# Reshaping a nanobody against chlamydial HPr

Our target was the phosphocarrier protein HPr from Chlamydiia, of a family that relays phosphoryl groups between bacterial proteins.

Target sequence: MKENSNQKKTCPSQARAYFVVQNDRGIHTRPATEIVRLASQFKCDLRLNYRKIEVNARSILGILMLEAGKGARILVKAKGDDAEEAILAMKKLASEQFHIKY

The site lay mainly along a helix near the C-terminus, where leucines sit among glutamates and lysines. Facing it was a nanobody, numbered here sequentially along its chain.

Starting nanobody: EVQLVESGGGLVQAGGSLRLFCAASGFTISNSLMAWLRQAPGKRREWVALIEAGGDTEYADSVKDRFTISRDNAKNTVSLQMNSLKPEDTAIYFCARVDSSYRILWGQGTQVTVSS

Predicted structure:
Amino acid sequence: MKENSNQKKTCPSQARAYFVVQNDRGIHTRPATEIVRLASQFKCDLRLNYRKIEVNARSILGILMLEAGKGARILVKAKGDDAEEAILAMKKLASEQFHIKY
Amino acid sequence: EVQLVESGGGLVQAGGSLRLFCAASGFTISNSLMAWLRQAPGKRREWVALIEAGGDTEYADSVKDRFTISRDNAKNTVSLQMNSLKPEDTAIYFCARVDSSYRILWGQGTQVTVSS
């Protein structure tokens, strides 16, 4: 057929948003694991930024190096076709305290 | 069926205001992260406002201080108050919900056109 439904722009989407760490013990190994699992659902490049440190959201060790405690505002940066979806999903995961019950 | 239906779009002059509504059916929004996104002609869809289940909000820099997202859990609706509209705000506006599996449910969109 003549119509091509794949006429998308080639520039990847960029999106960013903050989440606030609500976990009493901050982003320790369990929350970091949940972040990595969520990142694997998306294709975009996902970065977390806190106090001038930027790390790959697919790296548990990188995430732990943020040393983010309760109340930390973490900037999530996404670049790629599913960047907006990843941002929304990350916001939701954080609002659920990364599935950690206290 | 589970769906989101947007309404309230239309044509407005620059500097004007418009209020969008999003009605949810087949689920309750009280535990959901809800968002508004927009897609301008020839551009990719971008988020503009979100509201968490607990009521905390966040806005894209381009709309901060002009747009206000609200939720009404009793009516199962989300709204977007858009003030000081600019031609650059012309877009199809979509309501979205993030579910427990972190999948996005999209509405059909409503057109907003801001003329100079």

At the outset, the binder's CDR1 and CDR2 met target Lys91 and Lys92, its CDR3 reached from Glu85 to His99, and its framework touched Glu84, Glu85 and Leu88. All the structures and outcomes here were computed, and none was checked by experiment. Each step was made on, and compared with, the best design so far, which we'll call the working design.

## 1. Ser32Ala/Ser101His

With Ser32Ala/Ser101His, the nanobody was expected to be a stronger binder. In CDR1, Ser32 had made no steady contact, whereas alanine grazed target Lys92. In CDR3, Ser101 had only brushed target Gln41, and histidine formed a backbone hydrogen bond to it. Binder Trp47 also gained a backbone hydrogen bond to Glu84. Neither substitution could take sole credit, and both entered the working design.

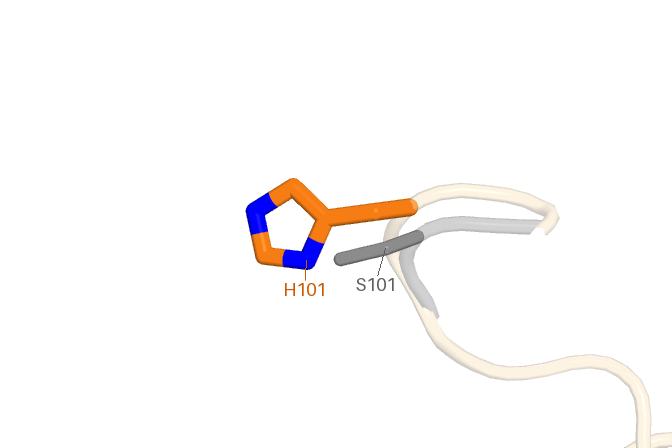
Ser101His, with the old side chain gray and the new one orange; target residues, blue in these close-ups, are too distant to appear here. Each close-up shows one of several predicted models, with close polar atoms joined by dashes; a bond that most other predictions lack is treated as absent in the text.

## 2. Ile104Phe

Ile104Phe was expected to give a much weaker binder. This CDR3 isoleucine had rested against target Glu85, and with phenylalanine no reliable binding arrangement emerged. Both are hydrophobic, so the larger, flatter ring may have been the wrong shape. We kept isoleucine.

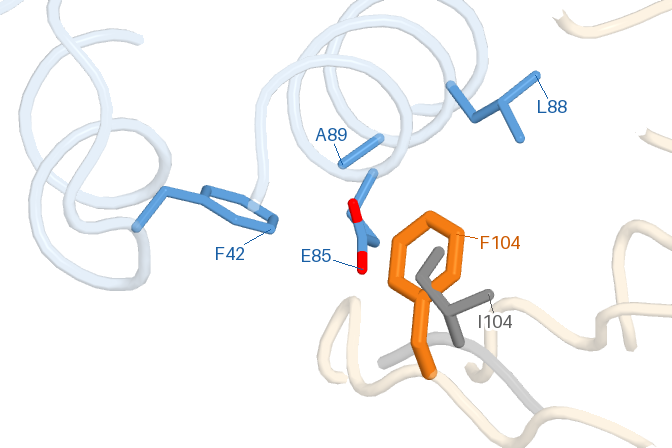
Ile104Phe beside target Phe42, Glu85, Leu88 and Ala89.

## 3. Ala32Trp

A far weaker binder was predicted for Ala32Trp, which was dropped. Alanine had just reached target Lys92, while the tryptophan variant could not be placed with confidence. A position that had held serine and alanine probably lacked room for an indole.

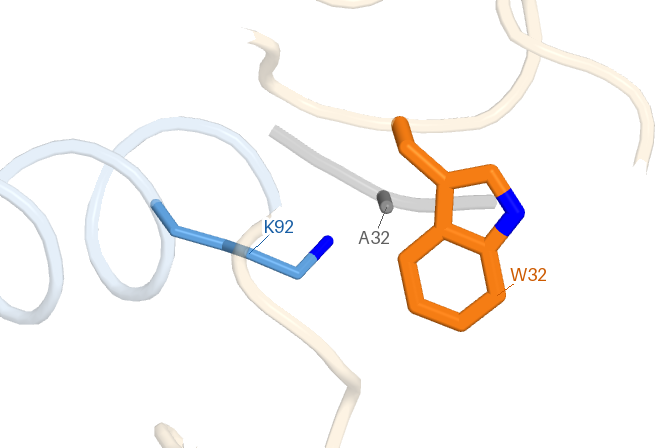
Ala32Trp near target Lys92.

## 4. Asp99Thr

After Asp99Thr, we expected a much weaker binder. The CDR3 aspartate had only skimmed target Lys92, yet threonine left the complex uncertain. So light a contact hardly explained the loss; perhaps the negative charge complemented the lysine or helped shape the loop. Aspartate stayed.

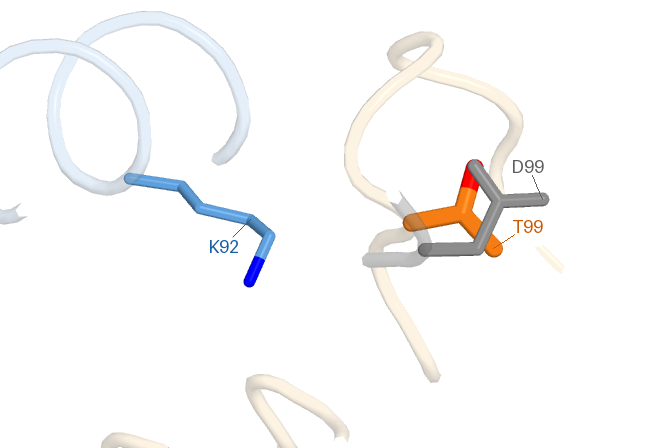
Asp99Thr near target Lys92.

## 5. Leu50Val/Tyr102Leu

The pair Leu50Val/Tyr102Leu was expected to make a far weaker binder and was set aside. Leu50, in CDR2, had lain against target Lys91. Tyr102, in CDR3, had nestled among target Leu38, Ala89, Lys92, Leu93 and His99, hydrogen bonding to Glu96 and His99. The variant had no dependable placement. Valine shortened one side chain and leucine removed the other's ring and hydroxyl, but we couldn't apportion the damage.

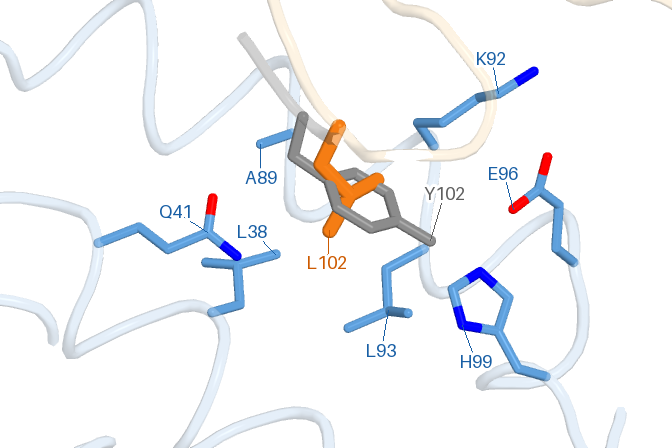
Tyr102Leu among target Leu38, Ala89, Lys92, Leu93, Glu96 and His99.

## 6. His101Asp

His101Asp left a design expected to be a much weaker binder. The backbone hydrogen bond to target Gln41 gave way to an unresolved interface. Backbone bonding needs no particular side chain, so aspartate may instead have disturbed the loop or brought an unwelcome charge. Histidine remained.

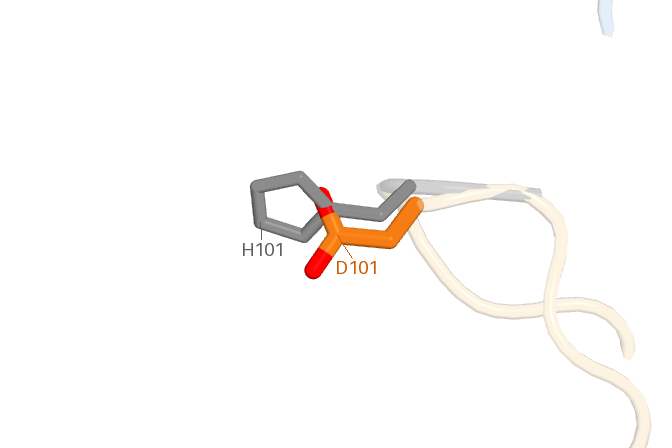
His101Asp, with no target residue near enough to be drawn.

## 7. Leu33Gln

For Leu33Gln, the expectation was a far weaker binder. This CDR1 leucine had leaned on target Lys91 and Lys92, and glutamine yielded no credible complex. Lysine carries a long hydrocarbon stem beneath its charge, which a polar amide probably covered less well. We retained leucine.

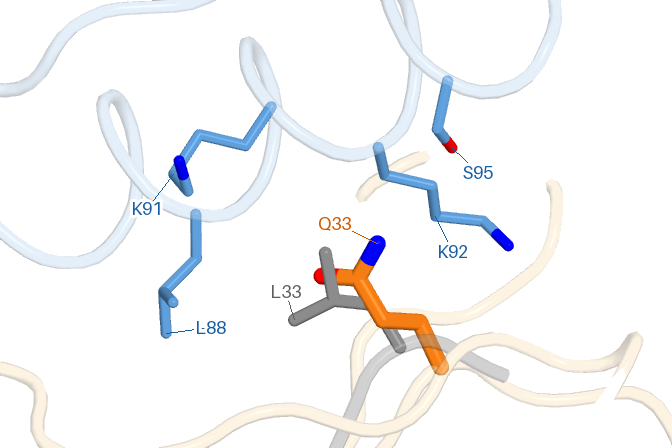
Leu33Gln beside target Leu88, Lys91, Lys92 and Ser95.

## 8. His101Gly/Tyr102Leu

Together, His101Gly/Tyr102Leu were expected to produce a much weaker binder, and neither was kept. Histidine had bonded to target Gln41, and tyrosine had occupied the patch around Leu38 and Leu93; the variant's placement was doubtful. Glycine might have loosened CDR3. Tyr102Leu, shared with step 5, was also a suspect, though it was never tried alone.

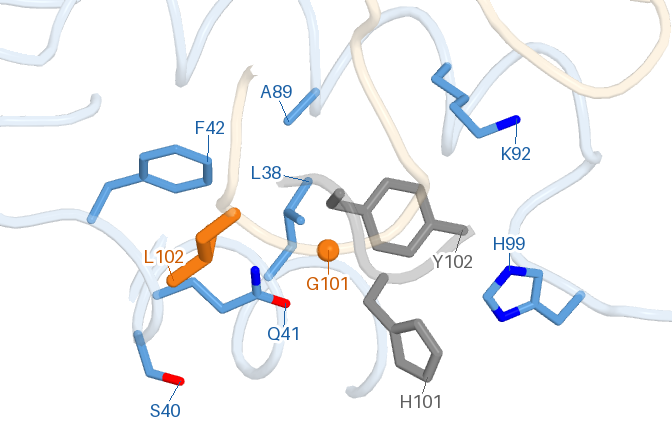
His101Gly/Tyr102Leu laid onto the earlier pose, near target Leu38, Gln41, Ala89, Lys92 and His99.

## 9. Val98Asp

Val98Asp was predicted to be a far weaker binder. The CDR3 valine had sat against target Leu88 and Lys92, and aspartate gave no convincing fit. Even with a lysine nearby, burying a carboxylate against leucine would probably be costly. Valine stayed.

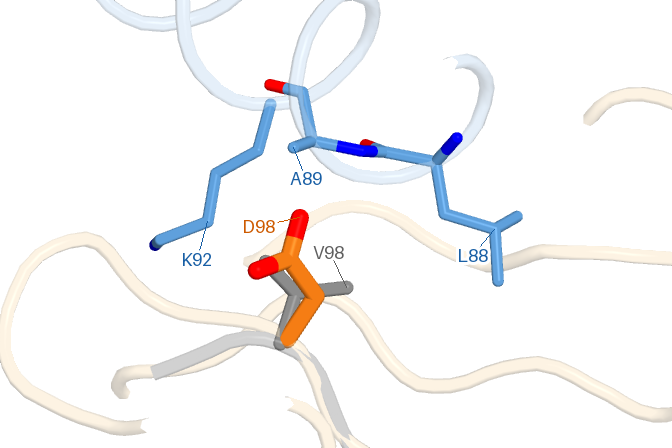
Val98Asp laid onto the earlier pose, by target Leu88, Ala89 and Lys92.

## 10. Met34Asp

Met34Asp was expected to yield a stronger binder and joined the working design. Neither side chain at this CDR1 position steadily touched the target. Elsewhere, binder Arg44 met target Gln14, Ile104 reached Phe42, and Trp106 hydrogen bonded to Glu85, while Leu37 left Leu88 and Trp47 lost its bond to Glu84. The effect was presumably indirect, and these shifts didn't establish its cause.

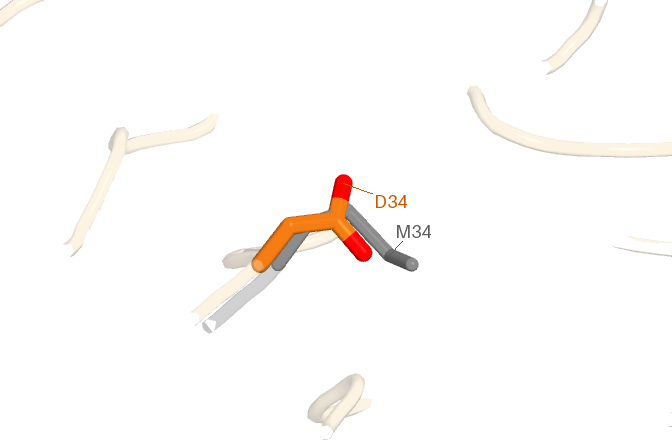
Met34Asp, with no target residue close enough to show.

## 11. Ile104Arg

With Ile104Arg came the prediction of a much weaker binder. Isoleucine had by now been touching target Phe42 and Glu85. Arginine might in principle have paired with that glutamate, but no trustworthy complex formed. Taken with phenylalanine, this suggested a space suited to a compact aliphatic group, and isoleucine was retained.

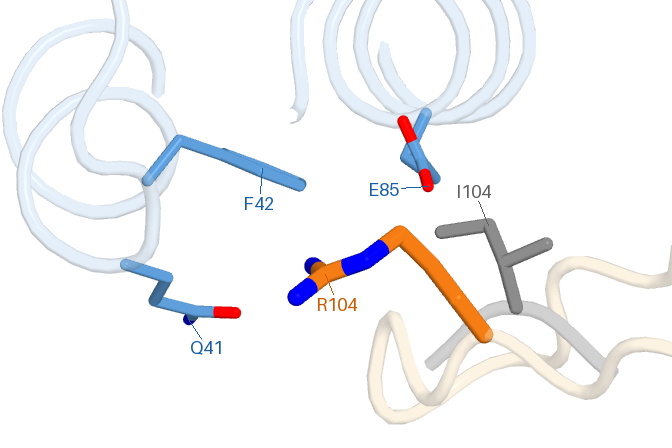
Ile104Arg near target Gln41, Phe42 and Glu85.

## 12. Val98Lys

We expected a far weaker binder from Val98Lys and discarded it. Valine had covered target Leu88 and Lys92. The lysine variant bound differently in the model, with the new residue against target Leu64 and Met65 and salt bridged to Glu67. Since aspartate had also fared badly, the original spot appeared to resist either charge.

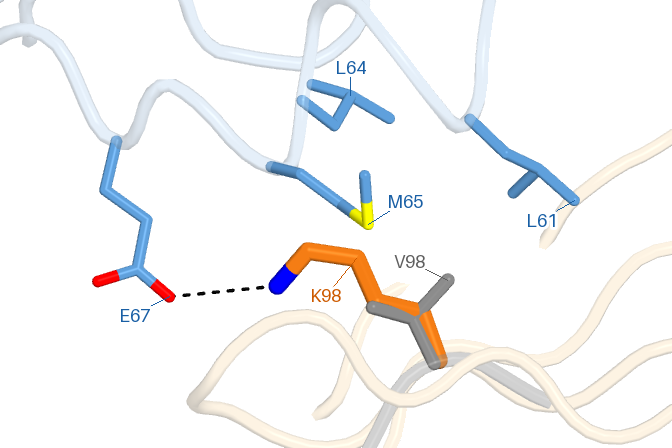
Val98Lys with the old binder laid onto the new pose, near target Leu61, Leu64, Met65 and Glu67.

## 13. Leu33Phe

Leu33Phe gave what was expected to be a stronger binder, and it was carried forward. Like leucine, phenylalanine lay against target Lys91 and Lys92. Its broad nonpolar face plausibly covered their stems better, consistent with glutamine's poor showing. Binder Leu37 and Ile104 regained target Leu88 and Arg44 reached Cys11, although Ile104 left Phe42 and Asn31 lost a backbone hydrogen bond to Lys92.

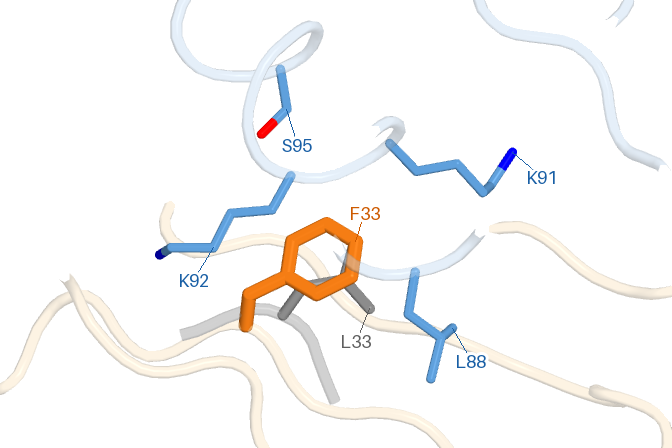
Leu33Phe beside target Leu88, Lys91, Lys92 and Ser95.

## 14. Val98His/Asp99Trp

The prediction for Val98His/Asp99Trp was a much weaker binder. Valine's contact with target Leu88 and Lys92, and aspartate's glancing touch on Lys92, gave way to an uncertain complex. Adjacent rings may have crowded CDR3 against the helix, though either substitution could have been responsible. Both were dropped.

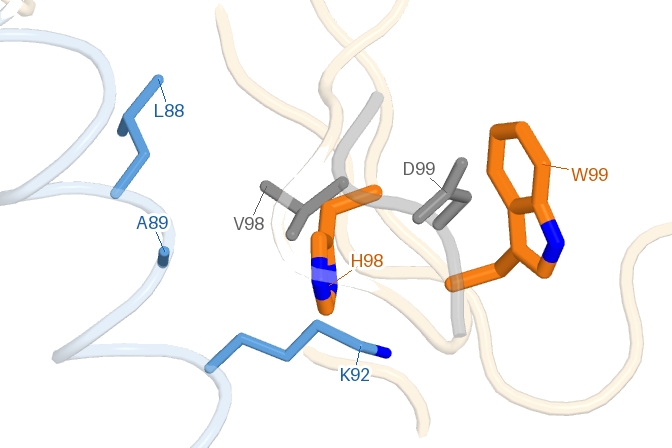
Val98His/Asp99Trp laid onto the earlier pose, by target Leu88, Ala89 and Lys92.

## 15. Tyr102Glu

Tyr102Glu was expected to be a far weaker binder. Tyrosine had fitted among target Leu38, Ala89, Lys92, Leu93, Glu96 and His99, hydrogen bonding to the last two; glutamate left no well-defined interface. It would have put a charge on a partly hydrophobic patch, next to like-charged Glu96. This unaccompanied substitution supported tyrosine's importance, and tyrosine stayed.

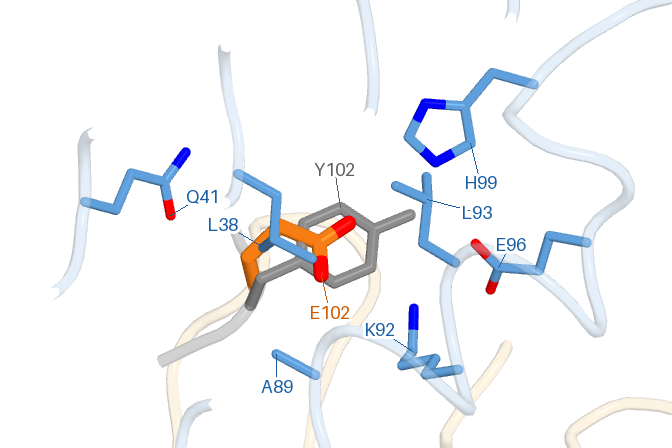
Tyr102Glu among target Leu38, Ala89, Lys92, Leu93, Glu96 and His99.

## 16. Glu52Asn

A stronger binder was expected from Glu52Asn, which we kept. The CDR2 glutamate had pressed against target Ser95, whereas asparagine scarcely reached it. Binder Asn31 recovered its backbone hydrogen bond to Lys92, and Arg45 met Glu84 in a salt bridge, while Arg44 left Cys11. The shorter, neutral side chain may have let the nanobody settle more favorably.

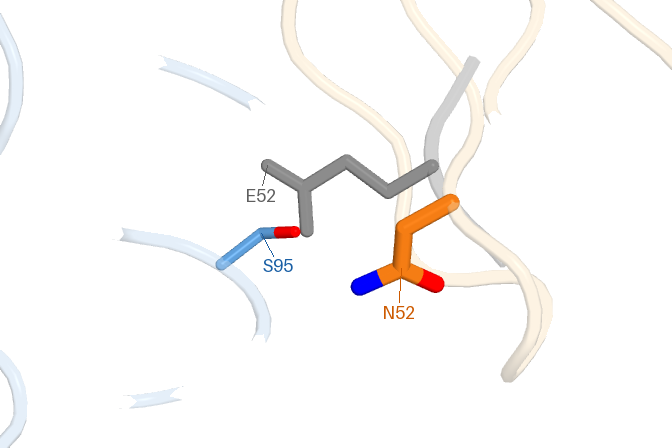
Glu52Asn near target Ser95.

## 17. Ala96Arg

Ala96Arg was expected to leave a much weaker binder and was not adopted. Alanine, at the base of CDR3, had lightly touched target Leu88, and the arginine variant could not be positioned reliably. That light touch probably concealed a space too tight for a long, charged side chain.

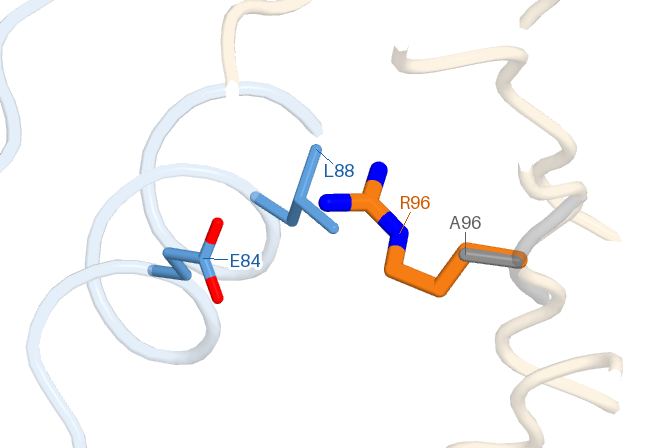
Ala96Arg laid onto the earlier pose, near target Glu84 and Leu88.

## What this target wanted

The best design was the one from step 16, carrying Ser32Ala/Leu33Phe/Met34Asp/Glu52Asn/Ser101His. It had a confidently predicted interface and was expected to be a far stronger binder than the starting nanobody.

Final nanobody: EVQLVESGGGLVQAGGSLRLFCAASGFTISNAFDAWLRQAPGKRREWVALINAGGDTEYADSVKDRFTISRDNAKNTVSLQMNSLKPEDTAIYFCARVDSHYRILWGQGTQVTVSS

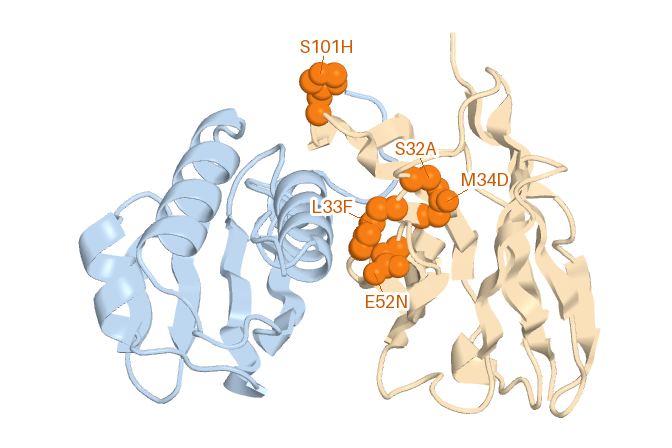
The final complex, with the target pale blue, the binder pale orange and side chains that differ from the start as orange spheres.

The predictions favored nonpolar cover for the target's helix: binder Phe33 over Lys91 and Lys92, Val98 on Leu88 and Lys92, and Ile104 on Glu85 and Leu88. They also favored Tyr102, whose ring could meet Leu38, Ala89 and Leu93 while it hydrogen bonded to Glu96 and His99.

Around that core, binder Asn31 and His101 made backbone hydrogen bonds to target Lys92 and Gln41, and Leu50 lay against Lys91. Binder Glu58 paired with Lys91, Arg45 with Glu84, and Trp106 bonded to Glu85, though none of these three was varied. The predictions also preferred small residues at binder positions 32 and 96, neutral asparagine at 52, aspartate at 99 and, for unclear reasons, aspartate at 34.

They argued against extra bulk at binder positions 32, 96 and 104, a polar amide at 33, aspartate at 101, and the charges tried at 98, 102 and 104. For all the charges on this helix, the predictions favored meeting its center with well-fitted hydrophobic side chains and leaving salt bridges to the edges.